# Mutations in a minibinder against a hemerythrin-like domain-containing protein

A phenylalanine in a loop of the target, a hemerythrin-like domain-containing protein, presents its aromatic ring among the largely polar and small side chains of the neighboring helices. An 84-residue minibinder covers this site with its second helix, its fourth strand and the loop between them. Structures and binding changes alike are computed, not measured, and reflect each variant's modelled interface.

Target sequence: MCEYCGCQSLTTIDELTREHDEVVRLIGHLRTAHQEGSAARMAEIAREIARVLGPHTQVEEHGLFPALAGDFPEQITALEAEHRQVETVLAEAADGVTPADPTWPDRLMEAMAMLRDHILKEQDGVFPAALANLSIEEWEAVEATRARAGSTLSRPTA

Starting binder sequence: NPRETAIFKVGGYEFSVEVSASEPPYVFFAILSIDERDYRKIKNDHLLLREAHKVMFNVLKDTIRLWESEGLPITSVRTEFRVN

Modelled complex:
Amino acid sequence: MCEYCGCQSLTTIDELTREHDEVVRLIGHLRTAHQEGSAARMAEIAREIARVLGPHTQVEEHGLFPALAGDFPEQITALEAEHRQVETVLAEAADGVTPADPTWPDRLMEAMAMLRDHILKEQDGVFPAALANLSIEEWEAVEATRARAGSTLSRPTA
Amino acid sequence: NPRETAIFKVGGYEFSVEVSASEPPYVFFAILSIDERDYRKIKNDHLLLREAHKVMFNVLKDTIRLWESEGLPITSVRTEFRVN
Repeated sequence: MCEYCGCQSLTTIDELTREHDEVVRLIGHLRTAHQEGSAARMAEIAREIARVLGPHTQVEEHGLFPALAGDFPEQITALEAEHRQVETVLAEAADGVTPADPTWPDRLMEAMAMLRDHILKEQDGVFPAALANLSIEEWEAVEATRARAGSTLSRPTA
Repeated sequence: NPRETAIFKVGGYEFSVEVSASEPPYVFFAILSIDERDYRKIKNDHLLLREAHKVMFNVLKDTIRLWESEGLPITSVRTEFRVN
């Protein structure tokens, strides 16, 4: 029972942070596949990144960001635009496809560089702002969004 | 490049916030600071630390709006908490 410290807020931020760590780990594997010239492996890893990011961005865009957009509208808008840009490049590998476009591997690496900077802005700006400023009711709304979107990292194999 | 510093107290403890912007592209940086000796006294006072962060974000919000009105397009914000 940790009502004063906002246990829900810490759980939510911890889960978002762990998802960021997984994406960063996958970007490392992607960089190795890129160095090896394997578009097929890059496409496989891109789909894993997209699988983590799907629920992650839903929690952000429908839970966390709305609570902060009144105070930081330009900054939230920029973050949402970055989500779209990254999603567009990842989607080229959707449905088991290995993109034939020879520019795709380099474009994916550029999108991943944007995504890494994006993650830092969330961890160093958005998450501290949310922890400092969201009400209990706002955290409950974020939790409801998580429940609808699901959790990638909460599904361990038995 | 622009730089602002504010000093404030929460619960009798002094904090400072330094806000600055980089060269283009304009990355907005805010550093919330407290002396190590004061931090040791309050590090487990989560409500006090949360209040200090709220003051920092109010300063940051006001500063961003001012600098945007002066033509600095701030779309990236980074923060740090520093114990000195």

Each step mutates the binder and is compared with the parent sequence, the best design up to that point.

1. The mutation p.Val77Asp places a carboxylate on the binder's fourth strand, where valine only grazes target Gln75, Lys121 and Gly125. The predicted outcome is a large loss of binding, and the parent sequence is kept. The variant cannot be placed reliably on the target. A plausible cause is the cost of stripping water from a charge near the ring of target Phe72.

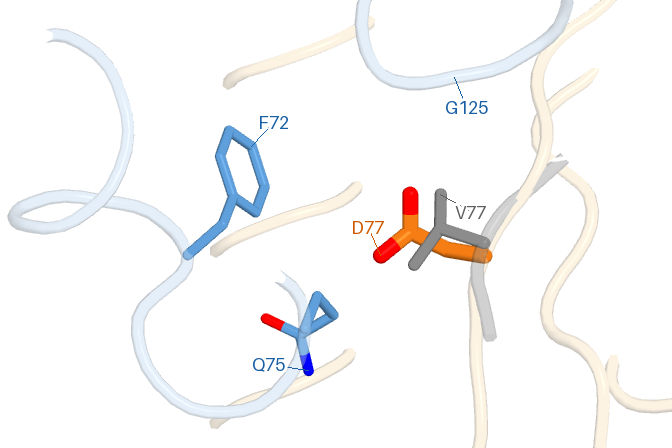
Close-up of p.Val77Asp laid onto the parent pose, with the old side chain gray, the new one orange, and target Phe72, Gln75 and Gly125 blue. Throughout, dashed lines are the polar contacts of just the one model drawn; the discussion ignores those that don't recur across predictions.

2. In the binder's second helix, p.Phe57Met replaces a ring that rests against target Pro128, Ala129 and Ala132. In the prediction, this variant looks like a much worse binder than the parent sequence, and it is set aside. Its position on the target is uncertain. These small target residues probably form a shallow surface that a flat, rigid ring covers better than a flexible thioether.

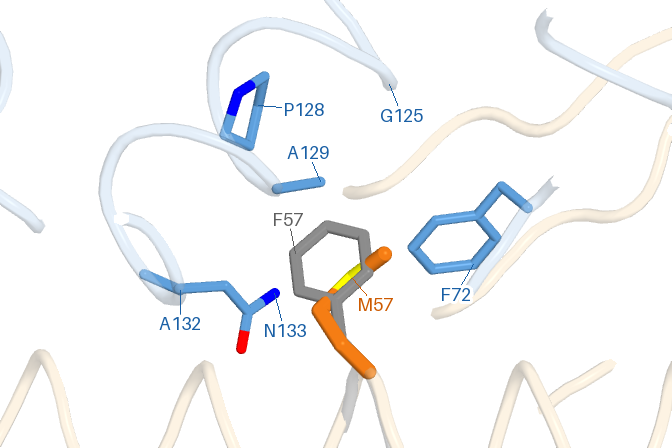
The p.Phe57Met mutation beside target Phe72, Gly125, Pro128, Ala129, Ala132 and Asn133.

3. This step combines p.Phe57Tyr, which adds a hydroxyl to the same ring, with p.Arg78Glu. Binder Arg78 lies against target Lys121 and Asp124 and forms a salt bridge with the latter. Given both mutations, the binder is expected to bind far worse, so neither is kept. No dependable arrangement of the complex emerges. Glutamate may repel target Asp124, and the hydroxyl may lack a partner, but the two effects cannot be separated.

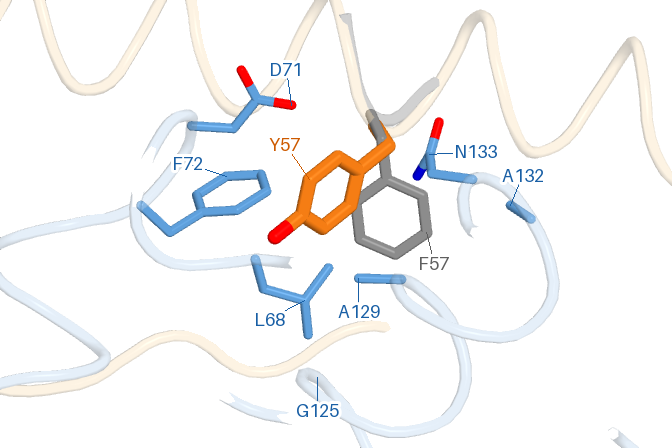
The p.Phe57Tyr mutation laid onto the parent pose, with target Leu68, Asp71, Phe72, Gly125, Ala129, Ala132 and Asn133.

4. The mutations p.Arg50Ile and p.Lys54Asp alter successive turns of the binder's second helix. Both original residues touch target Ala132, and the arginine also hydrogen-bonds to the backbone of target Leu131, Ala132 and Leu134. The computed outcome is a large loss of binding, and the parent sequence stands. The new contacts are unresolved. Backbone carbonyls at the end of a helix tend to favor positive hydrogen-bond donors, so either mutation could contribute.

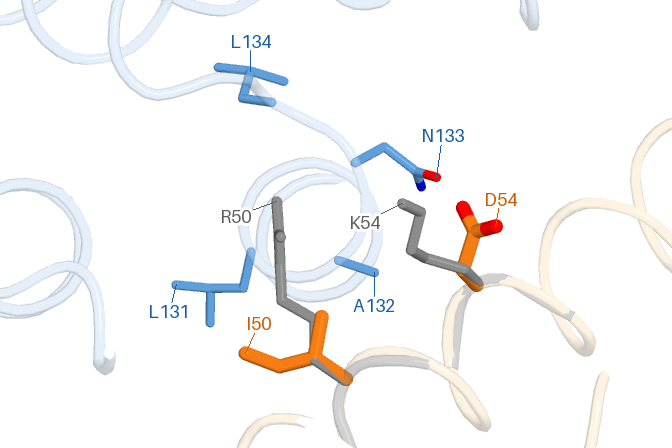
The p.Arg50Ile and p.Lys54Asp mutations laid onto the parent pose, with target Leu131, Ala132, Asn133 and Leu134.

5. Farther along the binder helix, p.Glu68Phe substitutes an aromatic ring for a glutamate that hydrogen-bonds to target Gln75. As modelled, the variant looks like a worse binder than the parent sequence and is dropped. It has no well-defined placement. The likely explanation is that phenylalanine cannot replace the hydrogen bond to the glutamine's amide.

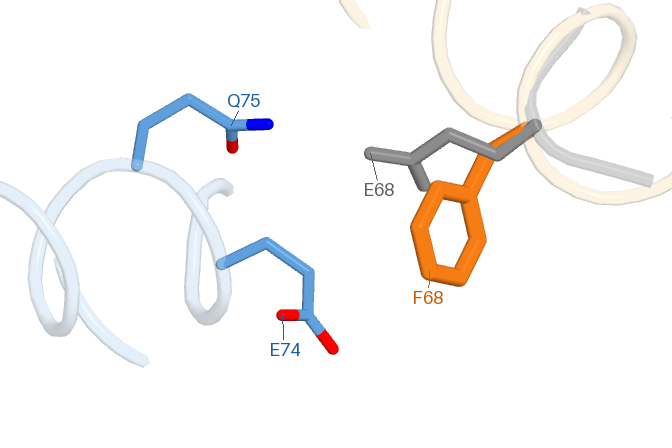
The p.Glu68Phe mutation laid onto the parent pose, with target Glu74 and Gln75.

6. Here p.Arg50Ala accompanies p.Val77Asp. The binder's arginine bonds to the backbone of target Leu131, Ala132 and Leu134, while its valine lightly brushes target Gln75, Lys121 and Gly125. With this pair, the binder is predicted to bind far worse, and both are discarded. The modelled complex is too uncertain to interpret. Because p.Val77Asp alone produces a large predicted loss, this step says little about the alanine.

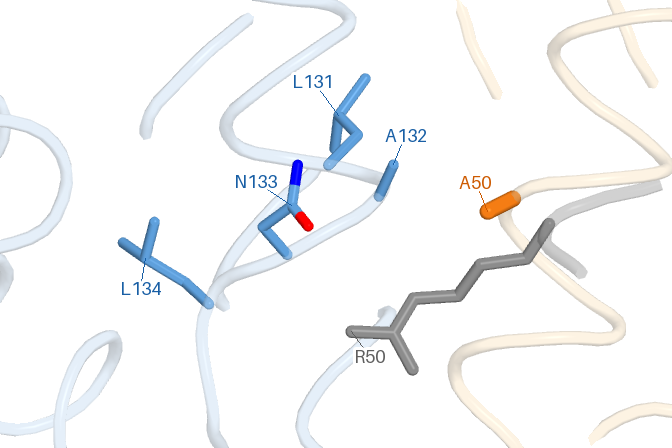
The p.Arg50Ala mutation beside target Leu131, Ala132, Asn133 and Leu134.

7. The mutation p.Glu68Leu puts an aliphatic side chain in place of the binder glutamate bonded to target Gln75. The outcome is a predicted loss of binding, leaving the parent sequence unchanged. No contacts can be assigned with confidence. Leucine and phenylalanine differ in shape yet both fall short, which suggests that the missing polar group is what matters.

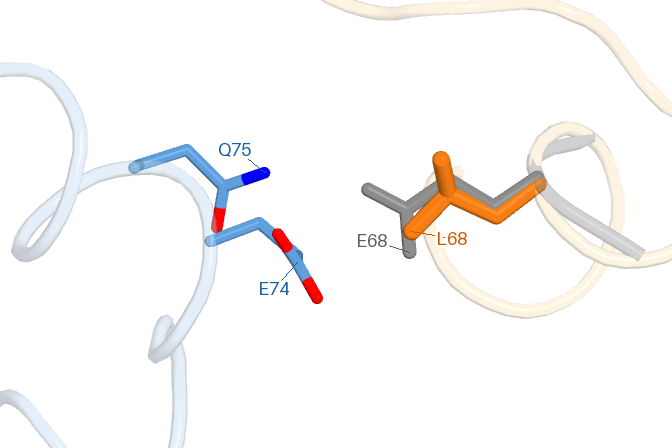
The p.Glu68Leu mutation laid onto the parent pose, with target Glu74 and Gln75.

8. In the binder loop before the fourth strand, p.Thr75Tyr enlarges a residue that makes only glancing contact with target Gln75 and Ala78. The modelled variant appears to be a worse binder than the parent sequence and is not retained. Its orientation is uncertain, so contacts offer no explanation. A bulky ring might disturb the adjacent hydrogen bond between the backbone of binder Ile74 and target Gln75.

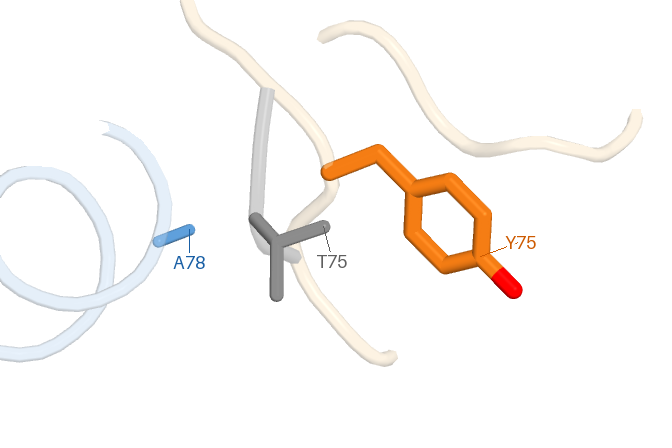
The p.Thr75Tyr mutation beside target Ala78.

9. The mutation p.Arg50Leu changes only the binder arginine that touches target Ala132 and bonds to the surrounding backbone. With leucine here, the binder is expected to bind far worse, and arginine stays. Although the variant has no reliable placement, it isolates this position. Leucine, isoleucine and alanine all lack side-chain donors, consistent with a need for the guanidinium group to cap the end of the target helix.

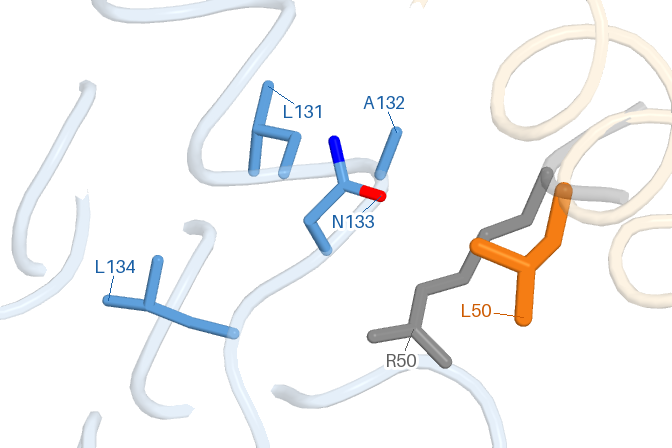
The p.Arg50Leu mutation laid onto the parent pose, with target Leu131, Ala132, Asn133 and Leu134.

10. In the binder's second helix, p.Arg65Trp replaces an arginine that hydrogen-bonds to the backbone of target Gly70. The computed result is a loss of binding, and the mutation is not carried forward. Where the tryptophan would sit is unclear. Its indole can donate a hydrogen bond, but probably lacks the reach and flexibility to meet the same carbonyl.

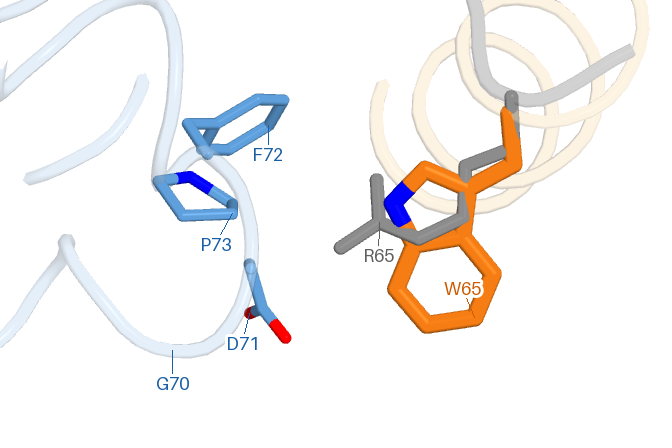
The p.Arg65Trp mutation beside target Gly70, Asp71, Phe72 and Pro73.

11. The mutation p.Phe57Leu exchanges the binder ring over target Pro128, Ala129 and Ala132 for a branched aliphatic group. In the prediction, this variant looks like a much worse binder than the parent sequence, which is retained. It settles into no trustworthy pose. Together with the methionine result, this suggests that hydrophobicity is insufficient and that the patch favors the breadth of a phenyl ring.

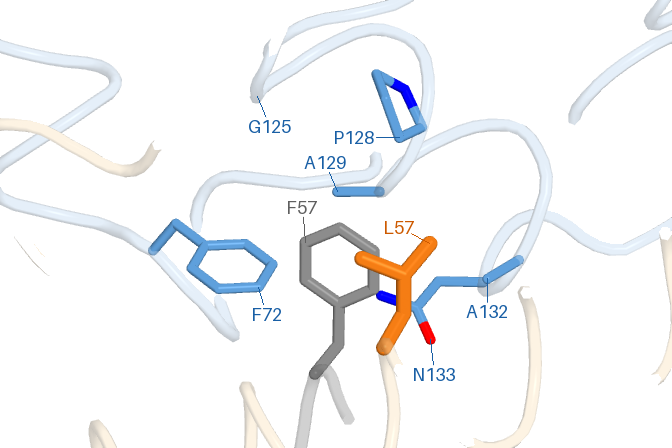
The p.Phe57Leu mutation beside target Phe72, Gly125, Pro128, Ala129, Ala132 and Asn133.

12. On the binder's fourth strand, p.Arg78Asn shortens and neutralizes the residue that lies along target Lys121 and pairs with target Asp124. Given this mutation, the binder is predicted to bind worse, so the parent sequence remains. The variant's interface is poorly defined. Asparagine cannot form a salt bridge and presumably also gives up the packing of arginine's long side chain.

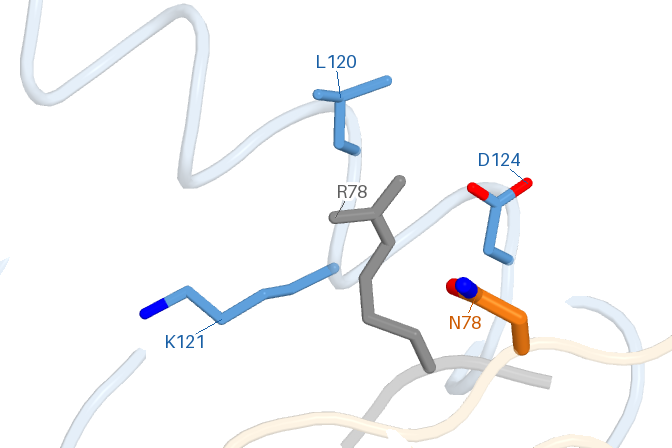
The p.Arg78Asn mutation beside target Leu120, Lys121 and Asp124.

13. The mutation p.Val77Phe enlarges the binder valine that scarcely reaches target Gln75, Lys121 and Gly125. The predicted outcome is a large gain in binding, and this variant becomes the parent sequence. The new ring packs against target Phe72, Gln75, Gly125 and Val126. It appears to fill a hollow between the target helices that valine leaves open, and a largely nonpolar hollow would also explain the aspartate result.

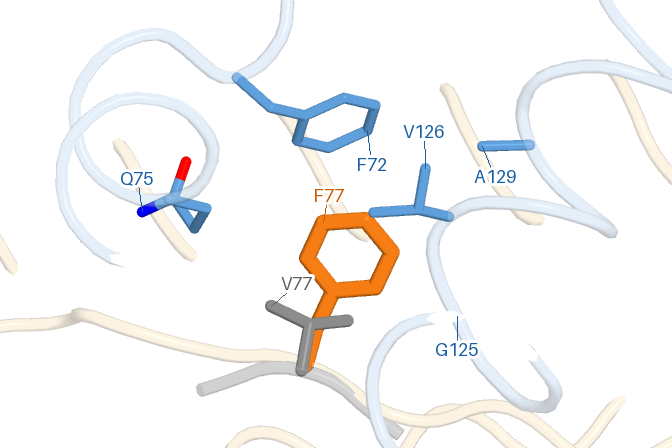
The p.Val77Phe mutation beside target Phe72, Gln75, Gly125, Val126 and Ala129.

14. In the binder's second helix, p.Lys54Gln removes the charge from a residue resting on target Ala132. As modelled, the variant looks like neither a better nor a worse binder than the parent sequence, and lysine is kept. Glutamine preserves the packing and adds a hydrogen bond to the backbone of target Ala132. That bond may merely offset the lost charge or replace a bond to water.

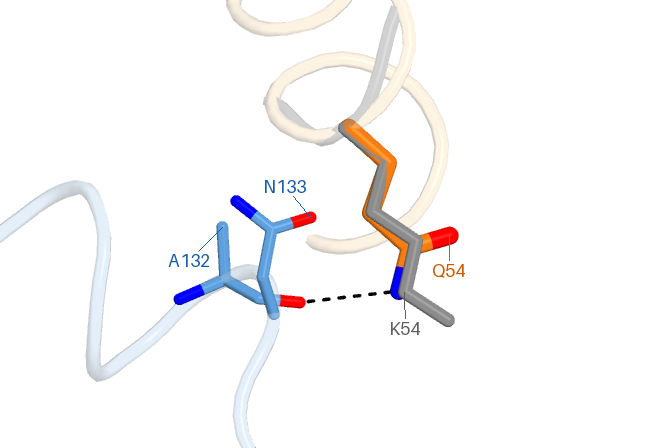
The p.Lys54Gln mutation beside target Ala132 and Asn133.

15. This step pairs p.Ile64Gln with p.Ser76Asp. Binder Ile64, in the helix, contacts target Phe72, and binder Ser76, in the loop, contacts target Lys121. With both mutations, the binder is expected to bind far worse, and neither is adopted. The glutamine hydrogen-bonds to target Gln75 instead of covering the ring, while the aspartate touches target Lys121 without a salt bridge. Hydrogen bonds are lost between binder Arg65 and target Gly70, and between binder Ile74 and target Gln75. Binder Glu68 also approaches the like charge of target Glu74, although binder Phe77 gains contact with target Ala129. The lost packing and bonds probably dominate, but neither mutation can be singled out.

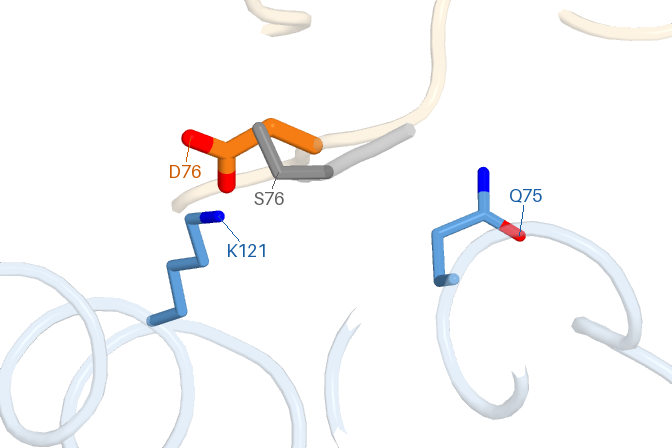
The p.Ser76Asp mutation beside target Gln75 and Lys121.

16. The mutation p.Ser76Gly removes the binder loop side chain that touches target Lys121. The computed outcome is a gain in binding, and glycine joins Phe77 in the parent sequence. Glycine only skims target Gln75 and Lys121, while binder Phe77 now reaches target Ala129. That contact also appears in step 15, so it does not ensure a gain. Glycine's small size and backbone freedom may let the ring settle without disrupting nearby hydrogen bonds.

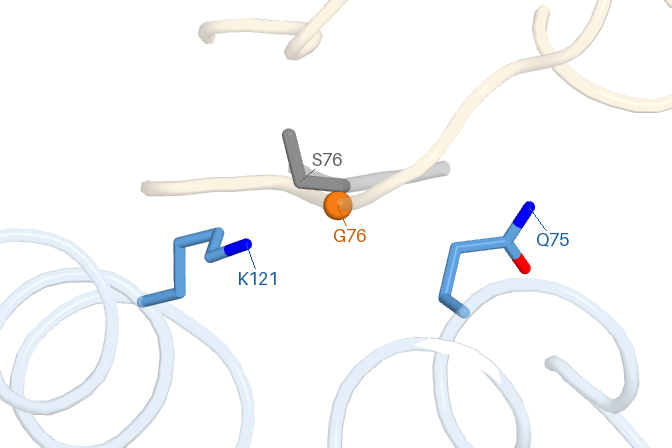
The p.Ser76Gly mutation beside target Gln75 and Lys121.

17. The mutations p.Ala21Leu and p.Phe28Ala lie in the binder's second and third strands, where neither original residue makes persistent contact with the target. In the prediction, the variant looks like a better binder than the parent sequence, and both mutations are carried forward. The new residues also lack steady target contacts, but binder Leu60 regains its starting contact with target Phe72, and binder Thr75 packs against target Ala78. Repacking within the binder may adjust its binding face, although the contacts establish neither the mechanism nor which mutation is responsible.

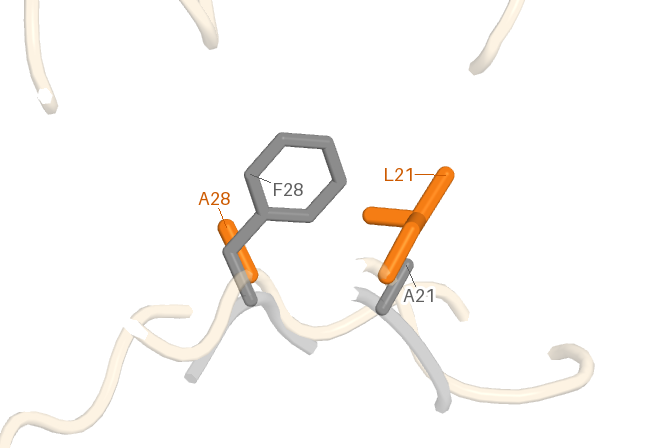
The p.Ala21Leu and p.Phe28Ala mutations, with no target residue near enough to be drawn.

18. The mutation p.Lys54Ile puts a branched hydrophobic residue in place of the binder lysine on target Ala132. Given isoleucine, the binder is predicted to bind about as well as before, and the parent sequence is kept. Isoleucine maintains that contact, while binder Arg50 loses its hydrogen bond to the backbone of target Leu131. The similar results for lysine, glutamine and isoleucine suggest that modest packing is enough here.

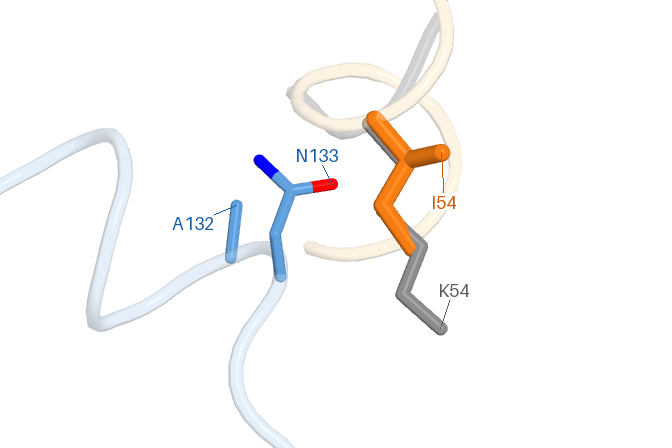
The p.Lys54Ile mutation beside target Ala132 and Asn133.

The best design overall is the variant from step 17, which carries p.Ala21Leu, p.Phe28Ala, p.Ser76Gly and p.Val77Phe. It is predicted to bind far better than the starting sequence, and its interface is modelled with confidence.

Final binder sequence: NPRETAIFKVGGYEFSVEVSLSEPPYVAFAILSIDERDYRKIKNDHLLLREAHKVMFNVLKDTIRLWESEGLPITGFRTEFRVN

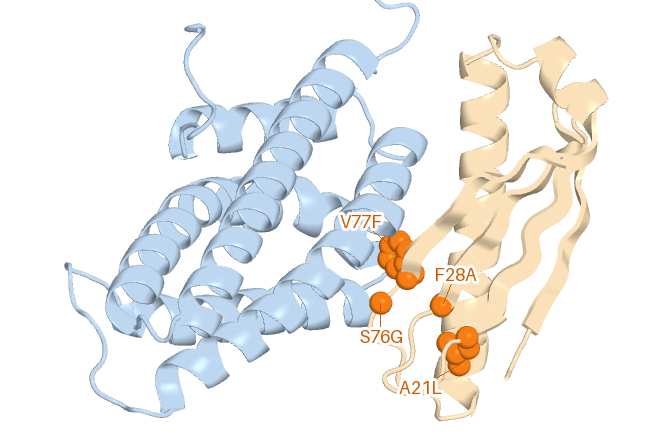
The whole final complex, with the target pale blue, the binder pale orange and the side chains that differ from the start shown as orange spheres.

For this target, the predictions favor an aromatic center. Phenylalanine at binder position 77 fits between target Phe72, Gln75, Gly125, Val126 and Ala129, and phenylalanine at position 57 covers target Pro128, Ala129 and Ala132. Binder Leu60 and Ile64 add nonpolar packing around target Phe72, though neither is varied alone.

Around that center, the predictions favor specific polar partners: binder Arg50 and Arg65 for the target backbone, binder Arg78 for target Asp124, and binder Glu68 for target Gln75. The modelled interface also retains a salt bridge from binder Lys61 to target Asp71, and backbone hydrogen bonds from binder Ile74 and Thr79 to target Gln75 and Asp124, respectively; these binder positions are untested. Glycine is favored at binder position 76, as is the pairing of Leu21 with Ala28 away from the interface, while position 54 tolerates lysine, glutamine or isoleucine.

In the binder, the predictions disfavor aspartate at position 77, methionine or leucine at 57, hydrophobic replacements at 50, 65 and 68, asparagine at 78, tyrosine at 75, and the combination of glutamine at 64 with aspartate at 76.